User: I'd like to work through a nanobody design against a plasmid stabilization protein from Lachnospiraceae, starting from these two sequences.
Target: MEIVYSKQAVKDLKSIQKQEAIKIMEQIAKLPLGDVKALQGSEGQRYRLRVGRYRALFYYLENDIIIYKVAPRSKIYKGDYL
Starting nanobody: QVQLVESGGGLVQAGGSLRLSCAASRRDDDLNVMAWFRQAPGKEREFVAKIEAVGDSTTYGDSVKGRFTISRDNAEYLVYLQMDSLKPEDTAVYYCAARTFITASVRPETYEYWGQGTQVTVSS

Predicted complex (target, then binder):
């Protein structure tokens, strides 16, 4: 199992204060453990990991975890997982 | 199109040092992993080192740990490989590589862009 950060997810992390971004990545490294919820949508099964005020959105591709967005809760929209 | 250009290769005596540089042909903040590979004659391309944009995390191949150091100058889109305590076994063509996504994999197939290589020869 590999954890893969997409180009956009890396861009998201670079916009976050460095200390917070490192903490988020440390929690992502523990996946599938952590505060995980399944998200309801029409695009393959999507999930979110909660890290404080941040959410990391991900899905499974074969046996890998693909992180595709990292944002505050207030900036997570249904378009991100439909 | 991104082009990667290596420089700094050459001939050096065993125990010596050499510094390789890799420059991107354009400024592109989306090259989130930069790496060095090497290929000796008759051998497969071997992972040497990588550096990731977030947190400046570095990873080294077992054969070079403690002797080689990868570093990055993001303002100049430059990546360096400082090679110390060189051995004849380090003789190879050294390639710079890059990709836009972050993962733990060190497989050459995960890299999107490649330089043409620079020869390093370590004489005994």
């Amino acid at each position: 199992m590999e954890i893969v950060y997409s180009k956009q997810a890396v861009k998201d992390l670079k916009s976050i204060q460095k200390q917070e971004a490192i903490k988020i990545m440390e929690q992502i490294a523990k996946l599938p453990l952590g505060d995980v919820k399944a998200l309801q949508g029409s695009e393959g099964q999507r999930y979110r990991l909660r890290v404080g005020r941040y959410r990391a959105l991900f899905y499974y591709l074969e046996n890998d975890i693909i992180i595709y967005k990292v944002a505050p809760r207030s900036k997570i929209y249904k378009g991100d997982y439909l | 199109q991104v082009q990667l250009v290596e420089s700094g290769g050459g001939l050096v005596q065993a125990g010596g040092s050499l510094r390789l540089s890799c420059a991107a042909s354009r400024r592109d903040d989306d090259l989130n992993v930069m790496a060095w590979f090497r290929q000796a004659p008759g051998k497969e391309r071997e992972f040497v080192a990588k550096i990731e944009a977030v947190g400046d995390s570095t990873t080294y191949g077992d054969s070079v740990k403690g002797r080689f150091t990868i570093s990055r100058d993001n303002a100049e889109y430059l990546v360096y490989l400082q090679m110390d305590s060189l051995k004849p076994e380090d003789t190879a063509v050294y390639y710079c590589a890059a990709r836009t996504f972050i993962t733990a994999s060190v497989r050459p197939e995960t890299y999107e862009y490649w330089g043409q290589g620079t020869q390093v020869t370590v004489s005994s």
How does the starting design sit on the target?

Expert: Mostly through its CDR loops, which meet one strand (E2 to Y5) and two helices (V10 to K18, and A21 to E26) of the target. Residues are numbered straight along each chain, not by an antibody scheme. In CDR3, binder I102 pairs backbone to backbone with target Y5 and packs on Y5 and V10. Binder T103 hydrogen-bonds to E2 and to the backbone of I3, and packs on V4, as does F101. In CDR1, D29 makes a backbone hydrogen bond to K14, D30 packs on K7, and N32 packs on V10. In CDR2, V54 rests on L13 and M25. Structures and verdicts here are all computed: they reflect how good the modelled interface looks, and no experiment stands behind them. Each variant is compared with the parent, meaning the best design so far.

User: Take D29Y/F101Y first. That swaps the CDR1 aspartate near target K14 and the CDR3 phenylalanine on V4, both for tyrosine. What happens?

Expert: Predicted affinity is lower, so the parent stays. The model doesn't settle on a trustworthy placement for either tyrosine, so there are no new contacts to read. One possible factor is the loss of D29's negative charge beside a lysine, but the two changes aren't separated.

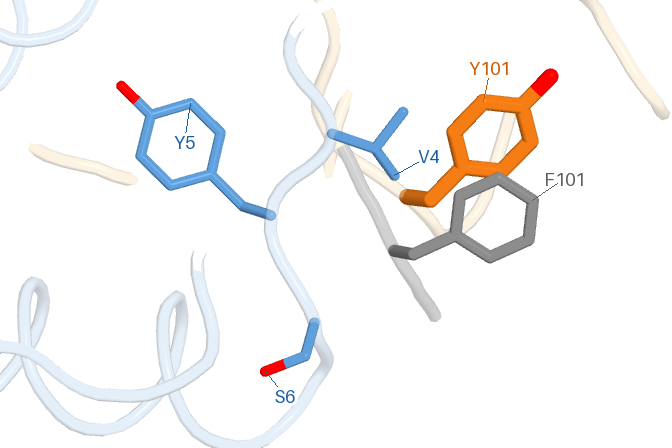
The F101Y change, with the old side chain in gray, the new one in orange and the target's V4, Y5 and S6 in blue. Throughout, dashed lines are the polar contacts of just the one model drawn; the text goes by what most predictions agree on, which may be fewer bonds.

User: What about S105->G? In the parent, that CDR3 serine only just reaches target E2.

Expert: The change is predicted to be damaging, and the parent is kept. The glycine has no reliable modelled position. Since this is a single change, the loss belongs to it: glycine has no side chain to offer the charged E2, which may matter even where the starting contact is slight.

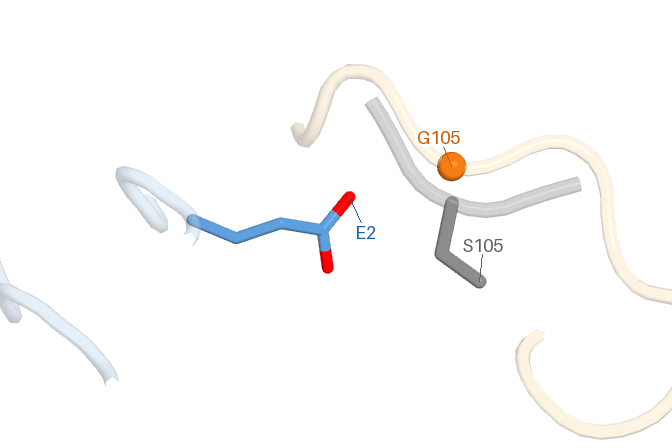
The S105G change beside target E2.

User: Next is N32D/T100R. N32 packs on target V10 from CDR1, while T100, in CDR3, lies at the edge of K7. Does added charge help?

Expert: Not according to the model: predicted binding is weaker, and the parent carries on. Neither new side chain is placed with confidence. Arginine brings positive charge towards a lysine, which would be expected to repel, though the pair can't show how much each change contributes.

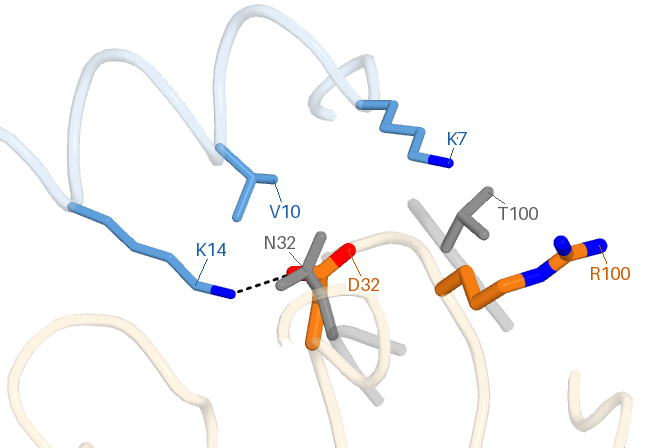
The N32D and T100R changes, with target K7, V10 and K14.

User: I102->L looks conservative. The isoleucine packs on target Y5 and V10, and its backbone pairs with Y5. How does leucine do?

Expert: Predicted affinity drops even so, and the parent is unchanged. Leucine is just as greasy and about the same size, so hydrophobicity alone doesn't account for the result. The side chain's shape may count here, but without a dependable pose that remains a guess.

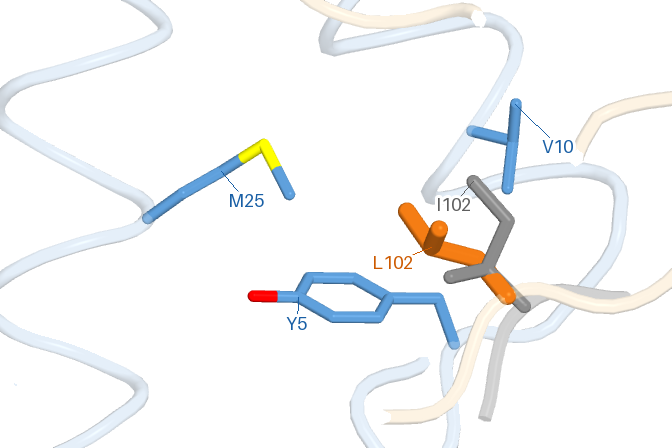
The I102L change, with target Y5, V10 and M25.

User: Then G55N/F101G. G55 is a CDR2 glycine just within reach of target K18, and F101 is the phenylalanine on V4.

Expert: This variant is predicted to bind less well than the parent, which remains in place. The model gives no firm position for either residue. Glycine at 101 removes the ring that packed on V4, a plausible cost, but the asparagine at 55 could share the blame.

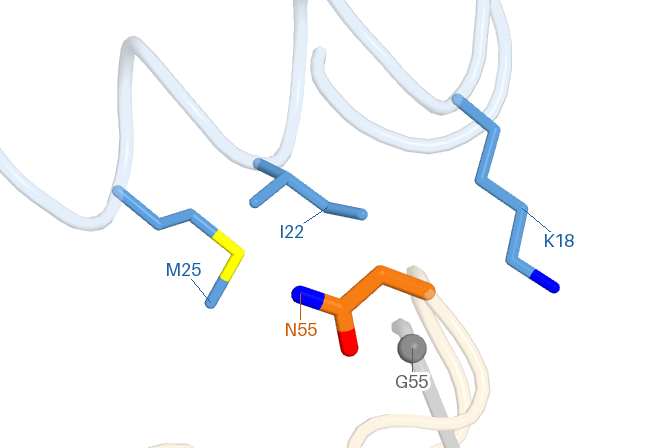
The G55N change, with target K18, I22 and M25.

User: How about N32Y/I102R? That changes the residue on target V10 and the isoleucine on Y5 and V10 together.

Expert: Here the predicted loss is large, and the parent stands. Neither replacement gets a credible placement. Arginine puts a charge where a greasy side chain had been packing, which likely hurts, although the tyrosine arrives in the same variant and its share is unknown.

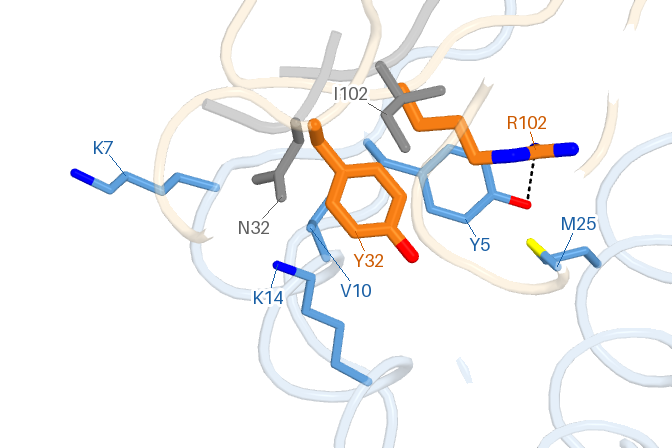
The N32Y and I102R changes, with target Y5, K7, V10, K14 and M25.

User: Now T103->F. The threonine hydrogen-bonds to target E2 and to the backbone of I3, and it packs on V4. Could a big ring pack better?

Expert: The model says no: predicted binding is weaker, and the parent is retained. No pose for the phenylalanine can be relied on. Its side chain can't make the hydrogen bonds threonine made, and that is the likeliest reason for the loss.

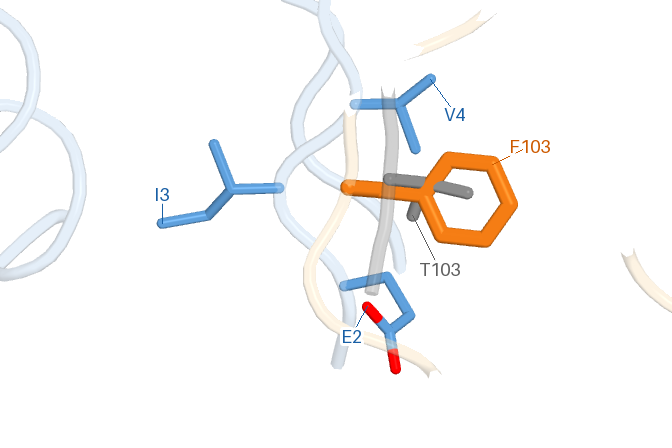
The T103F change, with target E2, I3 and V4.

User: Try D29->W, by itself this time. D29's contact with target K14 is a hydrogen bond from its backbone.

Expert: It is predicted to be damaging, so the parent keeps its aspartate. The tryptophan's position is uncertain. A backbone bond could in principle survive a side-chain swap, so the cost may come from trading a small acidic group near a lysine for a bulky neutral one.

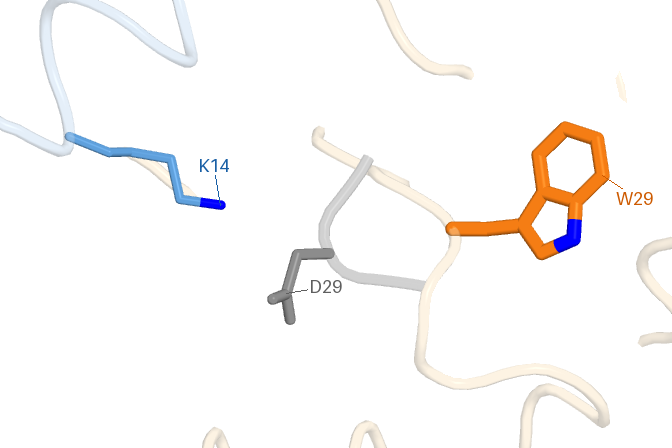
The D29W change laid onto the parent's pose, near target K14.

User: And N32L/A104F? N32 sits on target V10, and A104 is a small CDR3 residue at the margin of E2 and I3.

Expert: Predicted affinity is lower, and the parent goes forward unaltered. Neither new residue has a modelled position worth reading. Phenylalanine is far larger than alanine and may not fit beside the strand, but the leucine could equally be responsible.

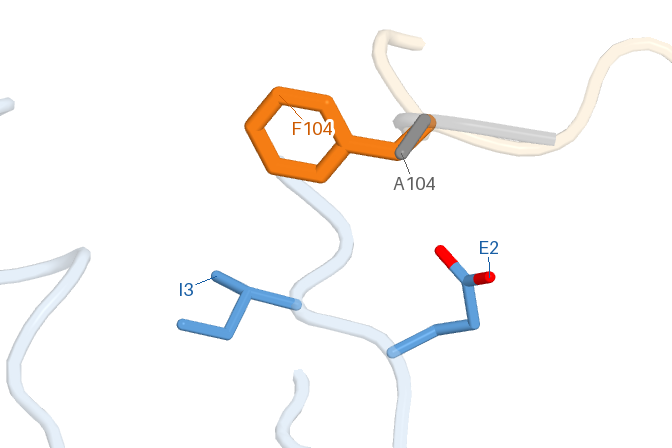
The A104F change laid onto the parent's pose, near target E2 and I3.

User: N32Q/F101I keeps one residue polar and the other greasy. They start out packed on target V10 and V4.

Expert: Even with that character preserved, the variant is predicted to bind more weakly, and the parent holds. The poses are again too uncertain to interpret. Glutamine is longer than asparagine, and isoleucine lacks phenylalanine's ring, so size or shape may matter at one site or both.

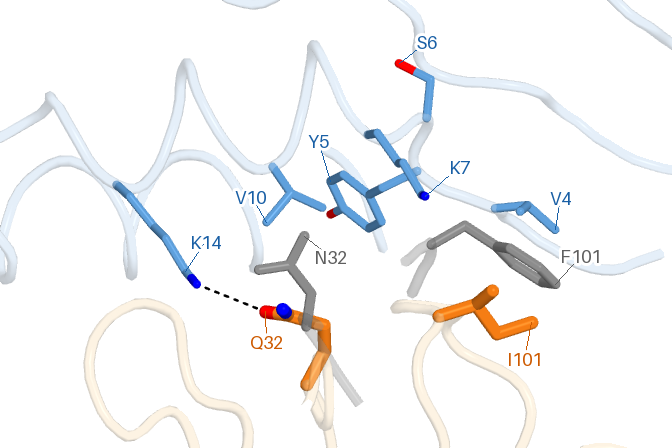
The N32Q and F101I changes, with target V4, Y5, S6, K7, V10 and K14.

User: V54->P is next, in CDR2, where the valine packs on target L13 and M25.

Expert: That change is predicted to be damaging, and valine stays in the parent. The model can't place the proline convincingly. Both residues are nonpolar, so a likelier culprit is proline's rigidity, which can disturb a loop's backbone.

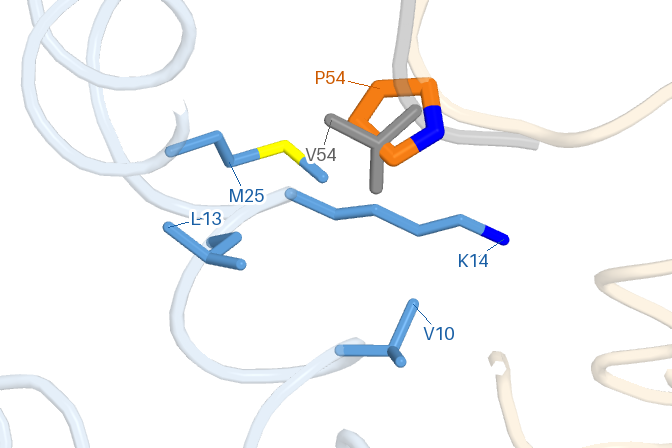
The V54P change, with target V10, L13, K14 and M25.

User: Consider T103S/A104T. T103 has its hydrogen bonds to target E2 and the backbone of I3, plus packing on V4; A104 only skirts E2 and I3.

Expert: Predicted affinity is far higher, and this variant becomes the new parent. S103 still packs on V4 but no longer shows the hydrogen bonds. T104 now pairs backbone to backbone with I3, hydrogen-bonds to I3's backbone through its side chain, and packs on I3. Nearby, S105 packs on E2 and R107 forms a salt bridge with it, while N32 loses V10. Threonine's added hydroxyl probably helps at 104, but the two changes were made together.

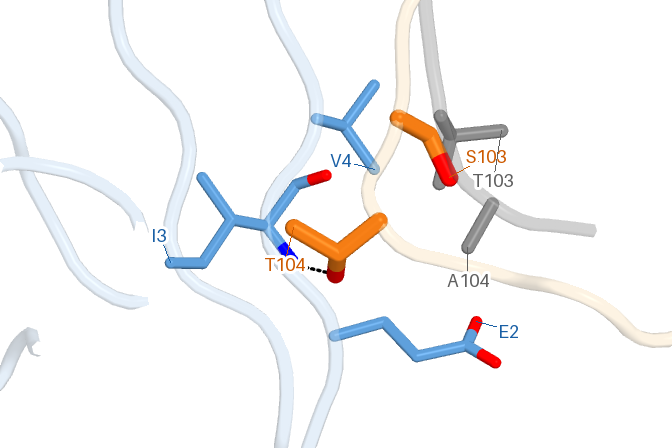
The T103S and A104T changes, with target E2, I3 and V4.

User: With that parent, what does S103T/T104S do? It swaps the two residue types between the neighbouring positions.

Expert: The predicted loss is large, so S103 and T104 remain. Neither swapped residue has a confident position. Both sites keep a hydroxyl, so polarity alone can't explain the drop; serine's smaller side chain may pack less well on I3, but the pair leaves that open.

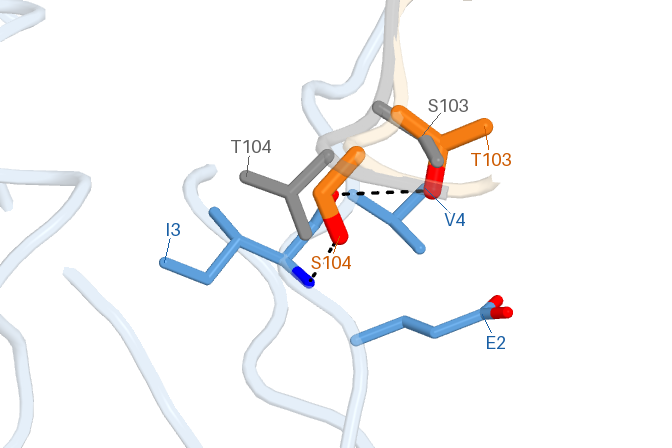
The S103T and T104S changes, with target E2, I3 and V4.

User: What about S57F/E112K? Neither S57, in CDR2, nor E112, late in CDR3, has a steady contact with the target.

Expert: Predicted binding is stronger, and both changes are carried into the new parent. F57 now packs on target M25 and E26, and S103 gains a hydrogen bond to the backbone of I3. K112 still touches nothing. The new aromatic surface on M25 is the more visible explanation, though the lysine's contribution hasn't been isolated.

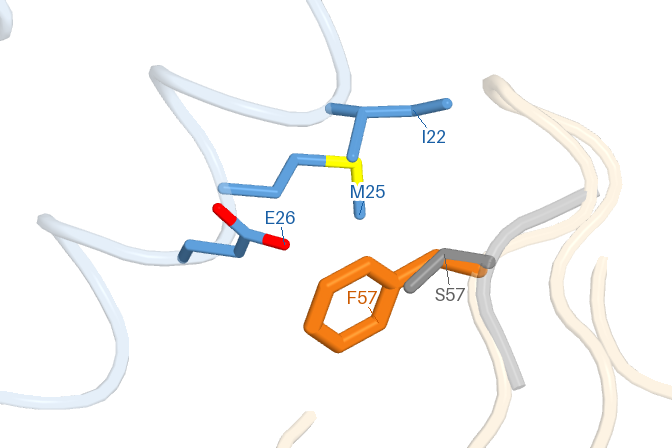
The S57F change, with target I22, M25 and E26.

User: Then F57W/T104P: a larger aromatic on target M25 and E26, and proline in place of the threonine that bonds to and packs on I3.

Expert: It is predicted to be much worse, and the parent is untouched. The model commits to no pose at either site. Proline has no hydroxyl to replace threonine's hydrogen bond, a likely part of the loss, while the tryptophan's effect stays hidden behind it.

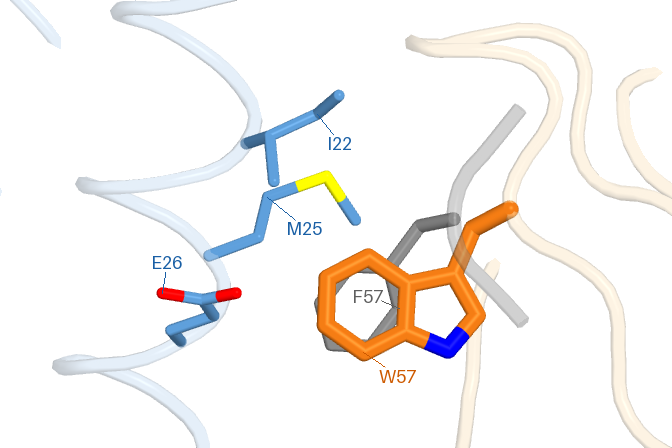
The F57W change, with target I22, M25 and E26.

User: D29Y/R107L? In this parent D29 comes only marginally close to target K14, and R107 holds a salt bridge with E2.

Expert: Predicted affinity is lower, and the parent is kept. Neither Y29 nor L107 has a steady contact. T104 picks up a hydrogen bond to E2, and S105 now bonds to E2 through its backbone instead of its side chain, but S103 loses its bond to I3's backbone. Uncharged leucine can't replace the salt bridge, which probably costs something; D29Y may add to it.

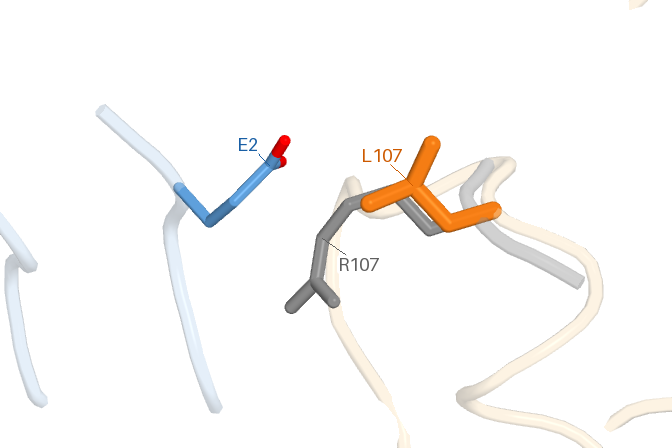
The R107L change beside target E2.

User: V33->T is a single change in CDR1, at a residue with no steady contact to the target.

Expert: This one is predicted to be advantageous, and T33 joins the parent. It still doesn't touch the target itself. The visible difference is elsewhere: binder E52, in CDR2, now packs on M25. Why a residue away from the interface should have this effect isn't clear from the contacts.

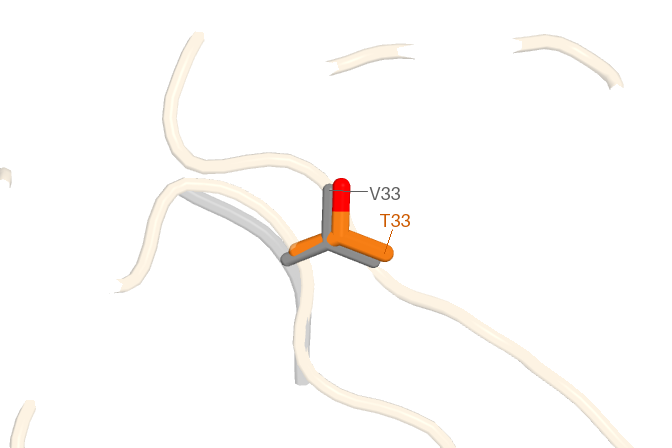
The V33T change, with no target residue close enough to be drawn.

User: And G55L/F57I? G55 is at the fringe of target K18 and I22, while F57 packs on I22, M25 and E26.

Expert: Predicted binding is far weaker, so the parent stays. L55 does pack on K18, I22 and M25, but I57 is left with only a marginal touch on M25. D56 loses its salt bridge with K18, E52 comes off M25, and V54 comes off K14. D30, N32 and F101 regain packing on K7, V10 and V4, apparently not enough to compensate. Losing the ring at 57 may be part of it, but the pair doesn't settle that.

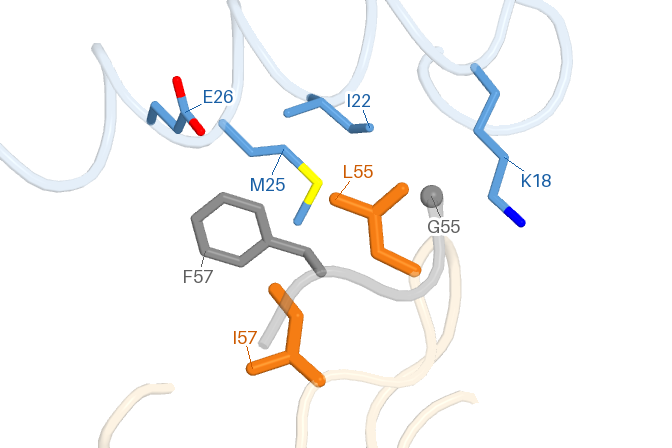
The G55L and F57I changes, with target K18, I22, M25 and E26.

User: Which design comes out on top, then?

Expert: The parent carrying V33T, S57F, T103S, A104T and E112K. Its predicted affinity is far higher than the starting design's, and its modelled interface is confident.
Best design: QVQLVESGGGLVQAGGSLRLSCAASRRDDDLNTMAWFRQAPGKEREFVAKIEAVGDFTTYGDSVKGRFTISRDNAEYLVYLQMDSLKPEDTAVYYCAARTFISTSVRPETYKYWGQGTQVTVSS

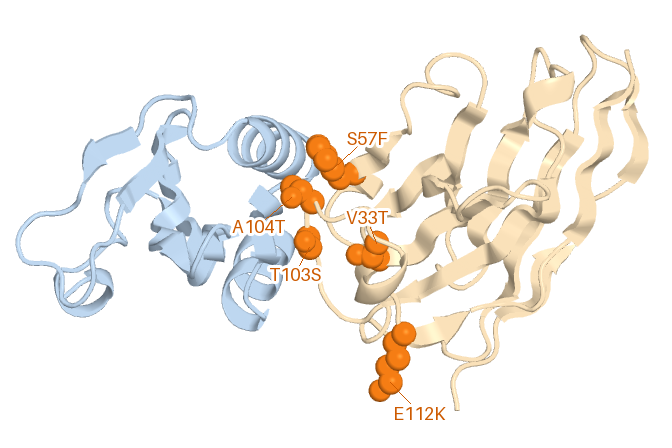
The whole complex, with the target in pale blue, the binder in pale orange and the side chains that differ from the start as orange spheres.

User: So what does this target want from a binder?

Expert: The predictions favor a CDR3 that lines the E2 to Y5 strand. Position 102 wants isoleucine, since even leucine alone is predicted to cost affinity. Position 103 wants a small hydroxyl residue, not phenylalanine. Threonine is favored at 104, although every change there came with another. Serine at 105 and arginine at 107 suit acidic E2; glycine at 105 is unfavorable by itself, while leucine at 107 was tried only in a pair.

On the helices, CDR2 does best with valine at 54, D56 facing K18, and phenylalanine at 57 over I22, M25 and E26. Tryptophan and isoleucine at 57 fared badly, but only in pairs. The same doubt covers the replacements tried for N32, G55 and F101, so keeping those residues is the cautious choice. In CDR1, aspartate at 29 is favored over tryptophan, and threonine at 33 helps without touching the target.

What to avoid, on these predictions, is proline at 54, bulk at 103, and giving up the polar and charged partners of E2.